# Designing an antibody Fv against a Jeotgalicoccus IDEAL domain protein

Target sequence: MEKRTINILSQKRAFLDAINDLSSDMVLQDSIKAYYRELYNEKIETALIVKDKETFIKYTDLLNEL

Starting Fv, with heavy (H:) and light (L:) chains each numbered sequentially: VH: EVQLQQSGAELVRPGALVKLSCKASGFDLGEDLMHWVKQRPEQGLEWIGRILAEFGFLIYDPKFQGKASITADTSSNTAYLQLSSLTSEDTAVYYCARDIVTPHGIALKYWGQGTSVTVSS VL: DIQMTQSPASLSVSVGETVTITCRASENINKRLAWYQQKQGKSPQLLVYAASSLADGVPSRFSGSGSGTQYSLKINSLQSEDFGNYYCQHTVVISPWTFGGGTKLEIK

Every structure and outcome here is a computed prediction, and no binding was measured.

## Candidate 1: L:N30D/L:R32H

L:Asn30 hydrogen-bonds to target Glu38, and L:Arg32 forms salt bridges with target Glu38 and Glu45. What happens with aspartate and histidine in their places?

Result: The pair is predicted to impair binding severely, and no reliable complex emerges. Adding a negative charge and removing a positive one probably suits these glutamates poorly.

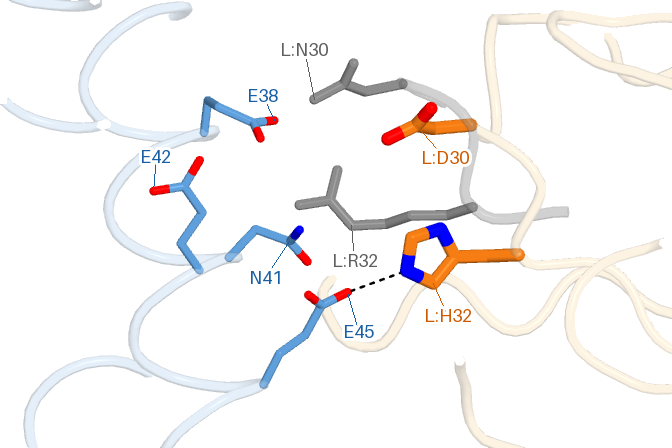
L:N30D/L:R32H near target Glu38, Asn41, Glu42 and Glu45, with old side chains gray, new ones orange and target residues blue. Each close-up shows one of several predicted models, with close polar atoms joined by dashes; the text goes by what most predictions agree on, which may be fewer bonds.

## Candidate 2: H:F55W

H:Phe55 rests against target Asp52, Lys53 and Phe56. How does a larger aromatic fare?

Result: Tryptophan is predicted to improve binding, and this becomes the running best. It keeps those neighbours and also reaches target Leu48 and Lys51. The broader surface seems to outweigh the loss of a backbone hydrogen bond between H:Glu54 and target Lys53.

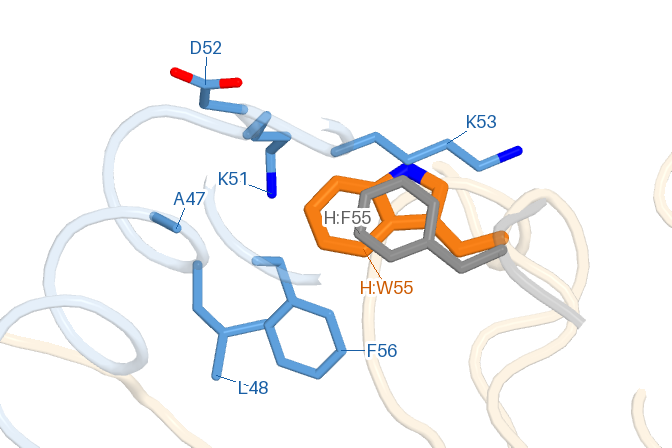
H:F55W beside target Ala47, Leu48, Lys51, Asp52, Lys53 and Phe56.

## Candidate 3: H:V101P/L:V92T

H:Val101 lies against target Leu48 and Ile49, while L:Val92 only grazes target Asn41. What do a rigid proline and a polar threonine do?

Result: Together they are predicted to impair binding. Both keep the old contacts and the H:Glu54 hydrogen bond returns, but H:Trp55 loses target Leu48, which may explain the setback.

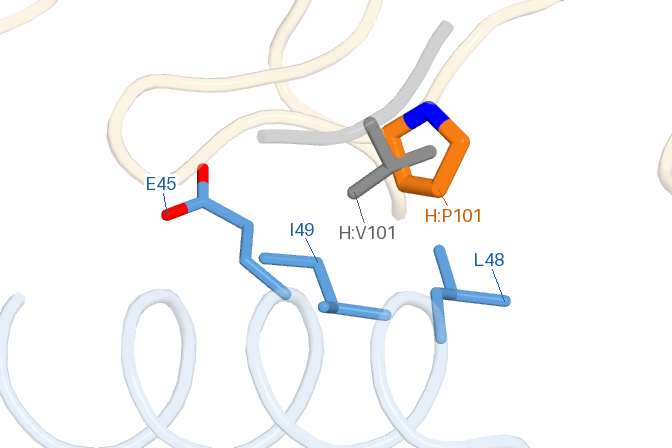
H:V101P with target Glu45, Leu48 and Ile49.

## Candidate 4: H:F57L/L:I94T

H:Phe57 touches target Phe56, and L:Ile94 touches target Thr60 and Leu63. What follows when both shrink?

Result: Predicted binding is about the same, so the running best stands. H:Leu57 still meets target Phe56, and L:Thr94 keeps target Leu63 while trading Thr60 for Ile44. Similar coverage may account for the similar outcome.

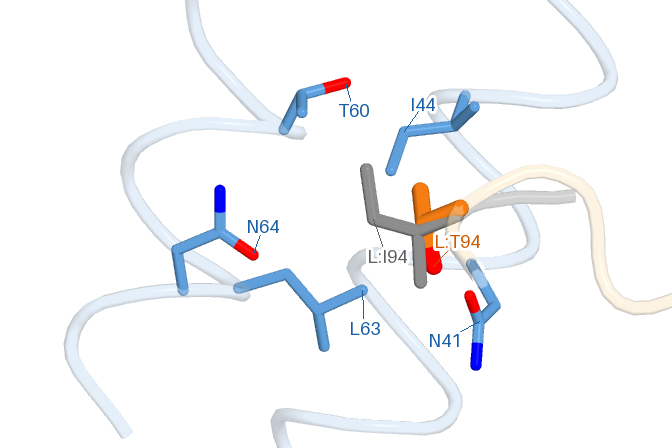
L:I94T among target Asn41, Ile44, Thr60, Leu63 and Asn64.

## Candidate 5: L:R32L

L:Arg32 bridges target Glu38 and Glu45 and leans on Asn41. How does a hydrophobic side chain compare?

Result: This single mutation is predicted to impair binding drastically, leaving no dependable binding mode. Leucine cannot form salt bridges, which suggests that the arginine's charge and reach anchor the complex.

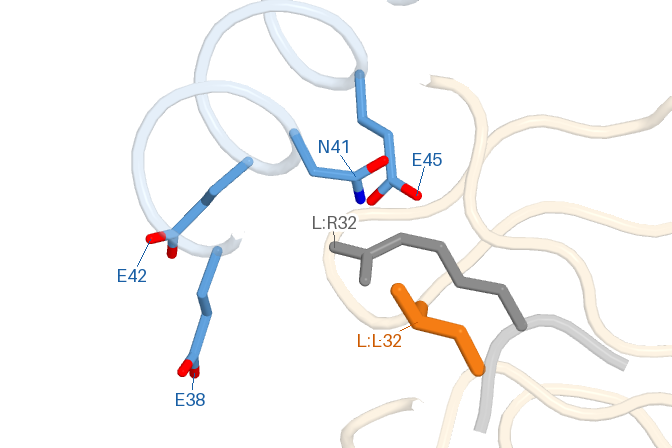
L:R32L facing target Glu38, Asn41, Glu42 and Glu45.

## Candidate 6: H:P103Y/L:I94F

H:Pro103 sits on target Ile49, and L:Ile94 on target Thr60 and Leu63. What is the effect of an aromatic ring at each?

Result: The combination is predicted to improve binding and becomes the running best. H:Tyr103 stays on target Ile49, and L:Phe94 adds target Asn64 to its contacts, although L:Arg32 leaves target Asn41. The rings may cover the helical surface more fully, but their contributions cannot be separated.

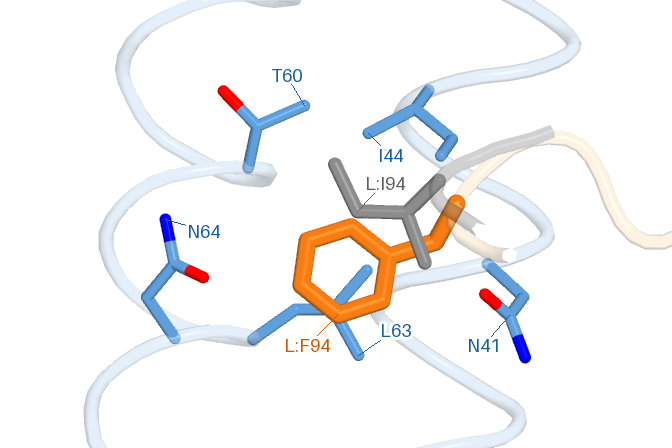
L:I94F with target Asn41, Ile44, Thr60, Leu63 and Asn64.

## Candidate 7: H:L33I/H:F57L

H:Leu33 contacts target Leu48, and H:Phe57 contacts target Phe56. How does reshaping these hydrophobic residues play out?

Result: The pair is predicted to improve binding and is carried forward in the running best. Each new residue keeps its partner, and L:Val93 now reaches target Phe56 too. The hydrophobic cluster may fit more snugly, though neither mutation is tested alone.

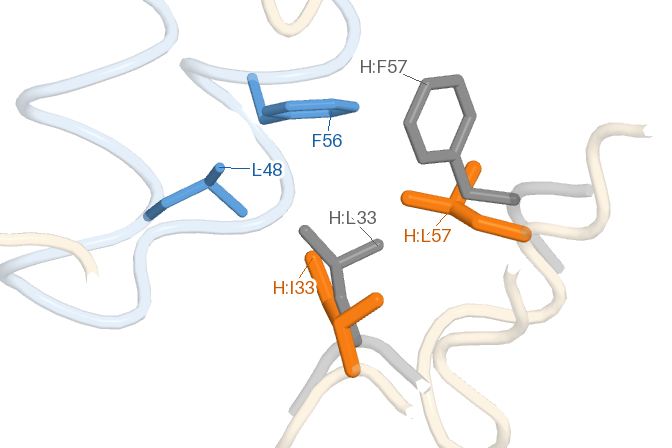
H:L33I/H:F57L next to target Leu48 and Phe56.

## Candidate 8: H:D32N/L:V92D

H:Asp32 forms a salt bridge with target Lys51, and L:Val92 brushes target Asn41. What if the first loses a negative charge and the second gains one?

Result: These mutations are predicted to impair binding strongly. H:Asn32 has no stable partner, while L:Asp92 hydrogen-bonds to target Asn41. L:Val93 shifts from target Leu48 and Phe56 to Glu45, which H:Ile106 no longer touches. The new hydrogen bond apparently cannot repay the lost packing and salt bridge.

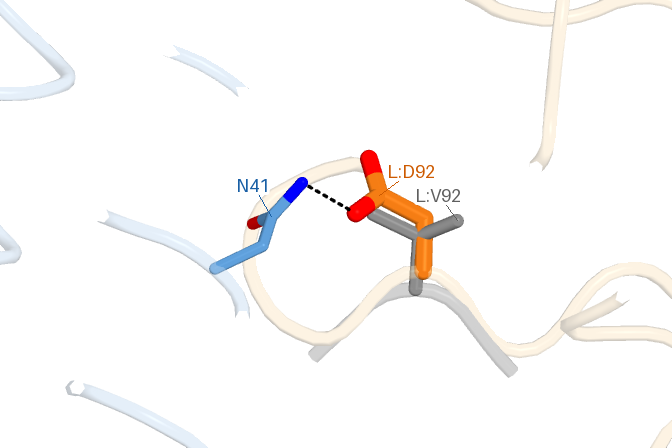
L:V92D beside target Asn41.

## Candidate 9: L:R32H/L:F94N

L:Arg32 pairs with target Glu38 and Glu45, and L:Phe94 covers target Thr60, Leu63 and Asn64. How do histidine and asparagine compare?

Result: The change is predicted to impair binding greatly, and the complex cannot be modelled with confidence. Histidine is short and mostly uncharged, so lost salt bridges could suffice as an explanation, whatever asparagine does.

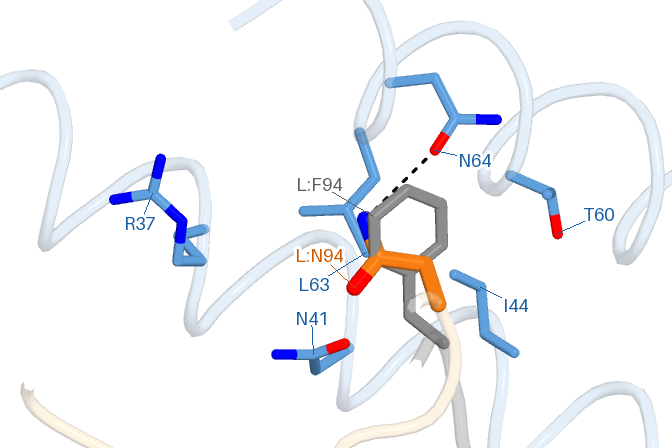
L:F94N near target Arg37, Asn41, Ile44, Thr60, Leu63 and Asn64.

## Candidate 10: H:W55F/H:Y103P

H:Trp55 spans target Leu48, Lys51, Asp52, Lys53 and Phe56, and H:Tyr103 touches target Ile49. What happens when both revert to their starting residues?

Result: Reversion is predicted to impair binding sharply, with no trustworthy placement on the target. The starting Fv accommodates both residues, so the other adopted mutations may depend on one or both larger rings.

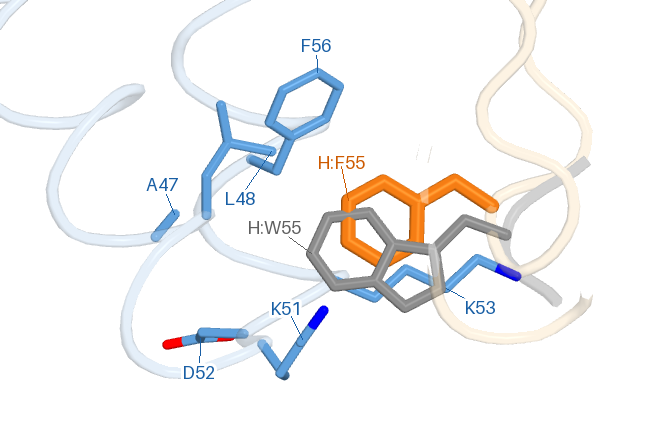
H:W55F with target Ala47, Leu48, Lys51, Asp52, Lys53 and Phe56.

## Candidate 11: H:D32E/H:L52I

H:Asp32 pairs with target Lys51, while H:Leu52 just skims target Leu48. What do conservative replacements do?

Result: Binding is predicted to be essentially unchanged, and the running best is retained. H:Glu32 makes no lasting contact, H:Ile52 skims target Leu48 and Phe56, and H:Trp55 gains a backbone hydrogen bond to target Lys53. The salt bridge is either a modest contributor or offset by these gains.

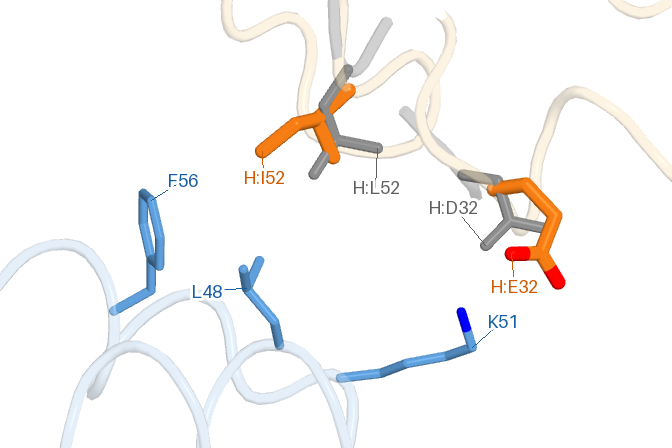
H:D32E/H:L52I around target Leu48, Lys51 and Phe56.

## Candidate 12: L:V92A

L:Val92 makes only glancing contact with target Asn41. What comes of trimming it to alanine?

Result: The trim is predicted to impair binding substantially. Alanine still grazes target Asn41, but H:Trp55 and L:Val93 both lose target Leu48, and L:Val93 also loses Phe56. New polar contacts, from L:Glu27 to target Arg37 and a backbone hydrogen bond between L:Val93 and target Asn41, do not compensate. Valine's hydrophobic bulk may hold its loop in position for the surrounding packing.

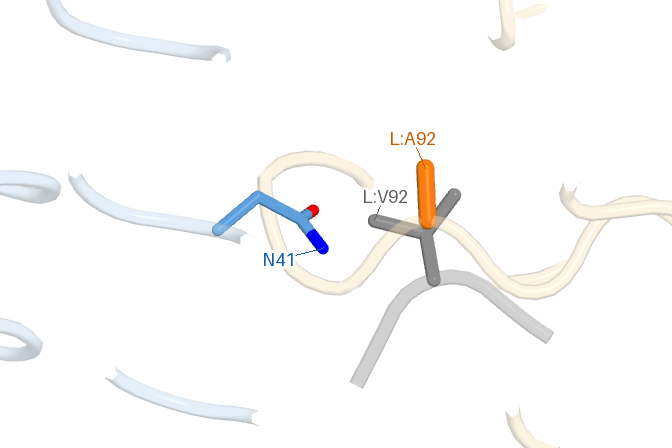
L:V92A next to target Asn41.

## Candidate 13: H:W55Y/L:F94D

H:Trp55 stretches from target Leu48 to Phe56, and L:Phe94 lies over target Thr60, Leu63 and Asn64. How do tyrosine and aspartate perform?

Result: They are predicted to impair binding heavily. H:Tyr55 retains only target Lys53 and Phe56. L:Asp94 keeps target Leu63 and gains a salt bridge to Arg37 and a hydrogen bond to Asn41, but L:Val93 loses target Leu48 and Phe56. Again, polar gains seem a poor trade for hydrophobic packing.

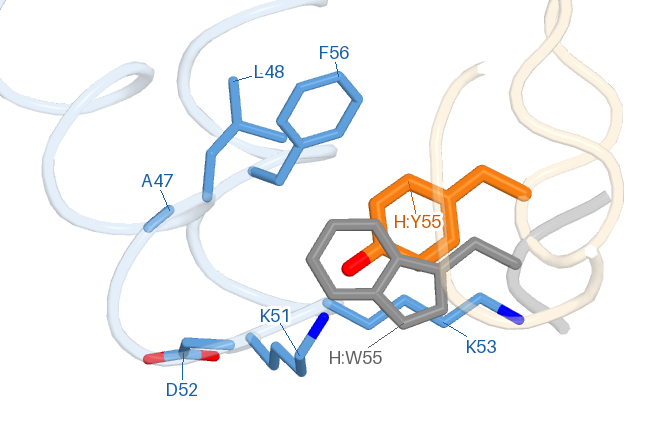
H:W55Y beside target Ala47, Leu48, Lys51, Asp52, Lys53 and Phe56.

## Candidate 14: H:T102V/L:F94V

H:Thr102 lightly touches target Ile49, while L:Phe94 meets target Thr60, Leu63 and Asn64. What does valine do at both positions?

Result: The double mutation is predicted to impair binding. H:Val102 remains peripheral, and L:Val94 reaches only target Leu63. That smaller footprint is a plausible cause, though the heavy-chain mutation may contribute.

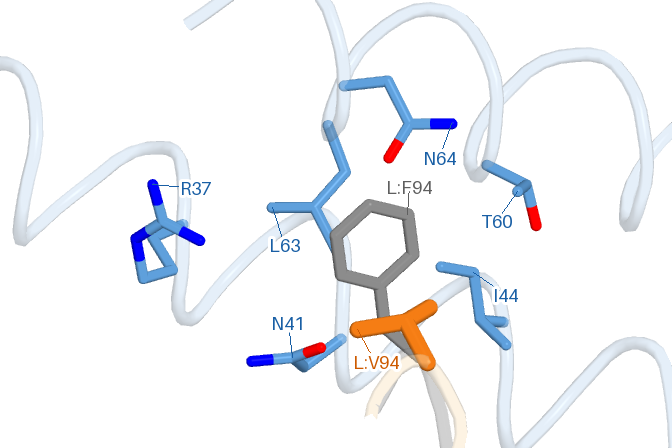
L:F94V among target Arg37, Asn41, Ile44, Thr60, Leu63 and Asn64.

## Candidate 15: L:R32Q/L:F94I

L:Arg32 engages target Glu38 and Glu45, and L:Phe94 engages target Thr60, Leu63 and Asn64. What follows with glutamine and the original isoleucine?

Result: This pairing is predicted to impair binding severely, and no convincing complex forms in the model. Earlier designs accommodate L:Ile94, so suspicion falls mainly on glutamine, which can hydrogen-bond but carries no charge.

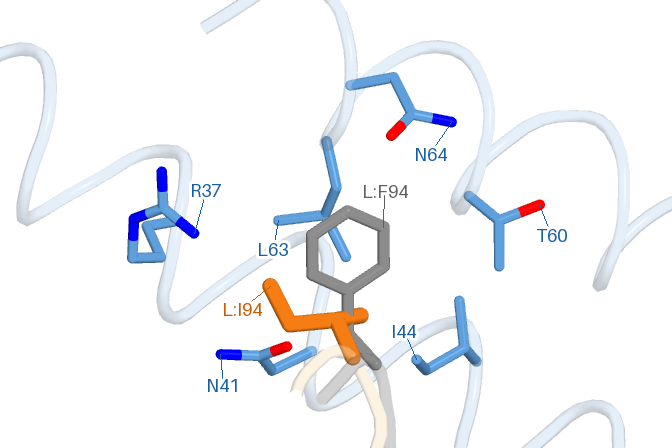
L:F94I, laid onto the earlier design's pose, with target Arg37, Asn41, Ile44, Thr60, Leu63 and Asn64.

## Candidate 16: H:T102Q

H:Thr102 sits at the fringe of target Ile49. How does a longer polar side chain fare?

Result: Glutamine is predicted to impair binding. Its own contact stays marginal, but H:Tyr103 loses target Ile49 and H:Ile106 loses target Glu45. Threonine may help shape the loop that presents these residues.

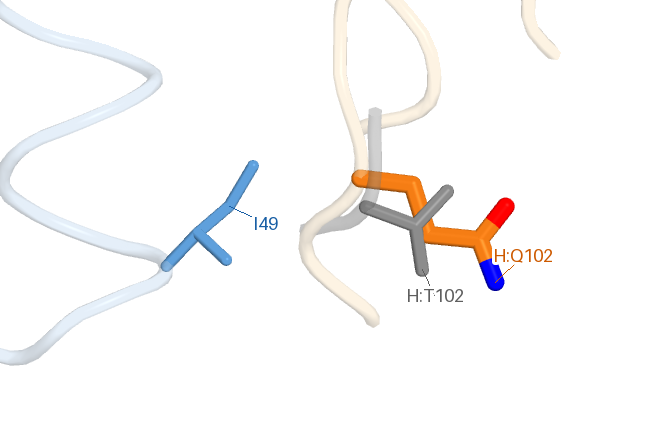
H:T102Q near target Ile49.

## Candidate 17: H:D32Y/L:R32N

H:Asp32 forms a salt bridge with target Lys51, as L:Arg32 does with target Glu38 and Glu45. What happens when both become neutral?

Result: Neutralising them is predicted to impair binding drastically, leaving the Fv's position uncertain. This fits every other replacement of L:Arg32, so the tyrosine's own effect is unclear.

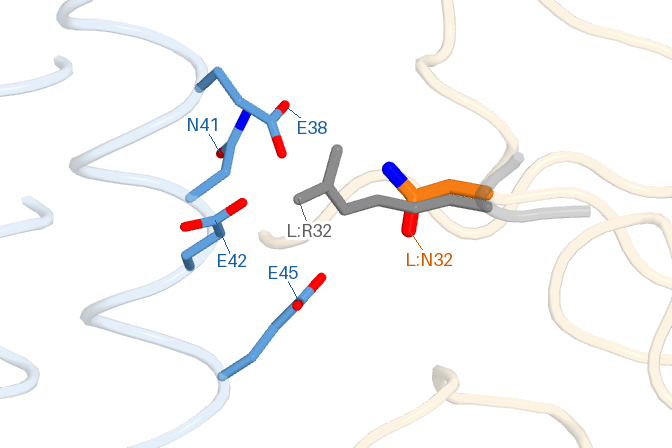
L:R32N, laid onto the earlier design's pose, with target Glu38, Asn41, Glu42 and Glu45.

## The overall best design

Candidate 7 is the overall best, carrying H:L33I/H:F55W/H:F57L/H:P103Y/L:I94F. It has a confidently modelled interface and is predicted to improve binding greatly over the starting Fv.

Final sequence: VH: EVQLQQSGAELVRPGALVKLSCKASGFDLGEDIMHWVKQRPEQGLEWIGRILAEWGLLIYDPKFQGKASITADTSSNTAYLQLSSLTSEDTAVYYCARDIVTYHGIALKYWGQGTSVTVSS VL: DIQMTQSPASLSVSVGETVTITCRASENINKRLAWYQQKQGKSPQLLVYAASSLADGVPSRFSGSGSGTQYSLKINSLQSEDFGNYYCQHTVVFSPWTFGGGTKLEIK

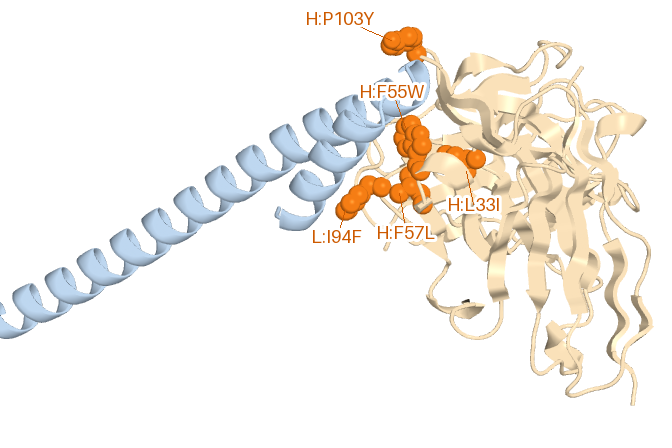
The whole final complex, with the target pale blue, the binder pale orange and side chains that differ from the start as orange spheres.

## What this target wants from a binder

The predictions favor a long, positively charged side chain facing target Glu38 and Glu45. L:Arg32 supplies it, with L:Asn30 hydrogen-bonding alongside, and every candidate that replaces this arginine loses a reliable complex. The salt bridge from H:Asp32 to target Lys51 appears more negotiable.

They also favor close hydrophobic packing around target Leu48, Ile49 and Phe56. Tryptophan at H:55 has the clearest support, and the aliphatic H:Ile33, H:Leu57, H:Val101 and L:Val93 complete the cluster. Aromatics at H:103, on target Ile49, and L:94, over target Thr60, Leu63 and Asn64, are favored as a pair.

The changes to avoid, by these predictions, are removing the charge at L:32, shrinking the ring at H:55, and gaining polar contacts at the expense of packing on target Leu48 and Phe56. L:Val92 and H:Thr102 are also best kept: they hardly touch the target, but seem to position the residues that do.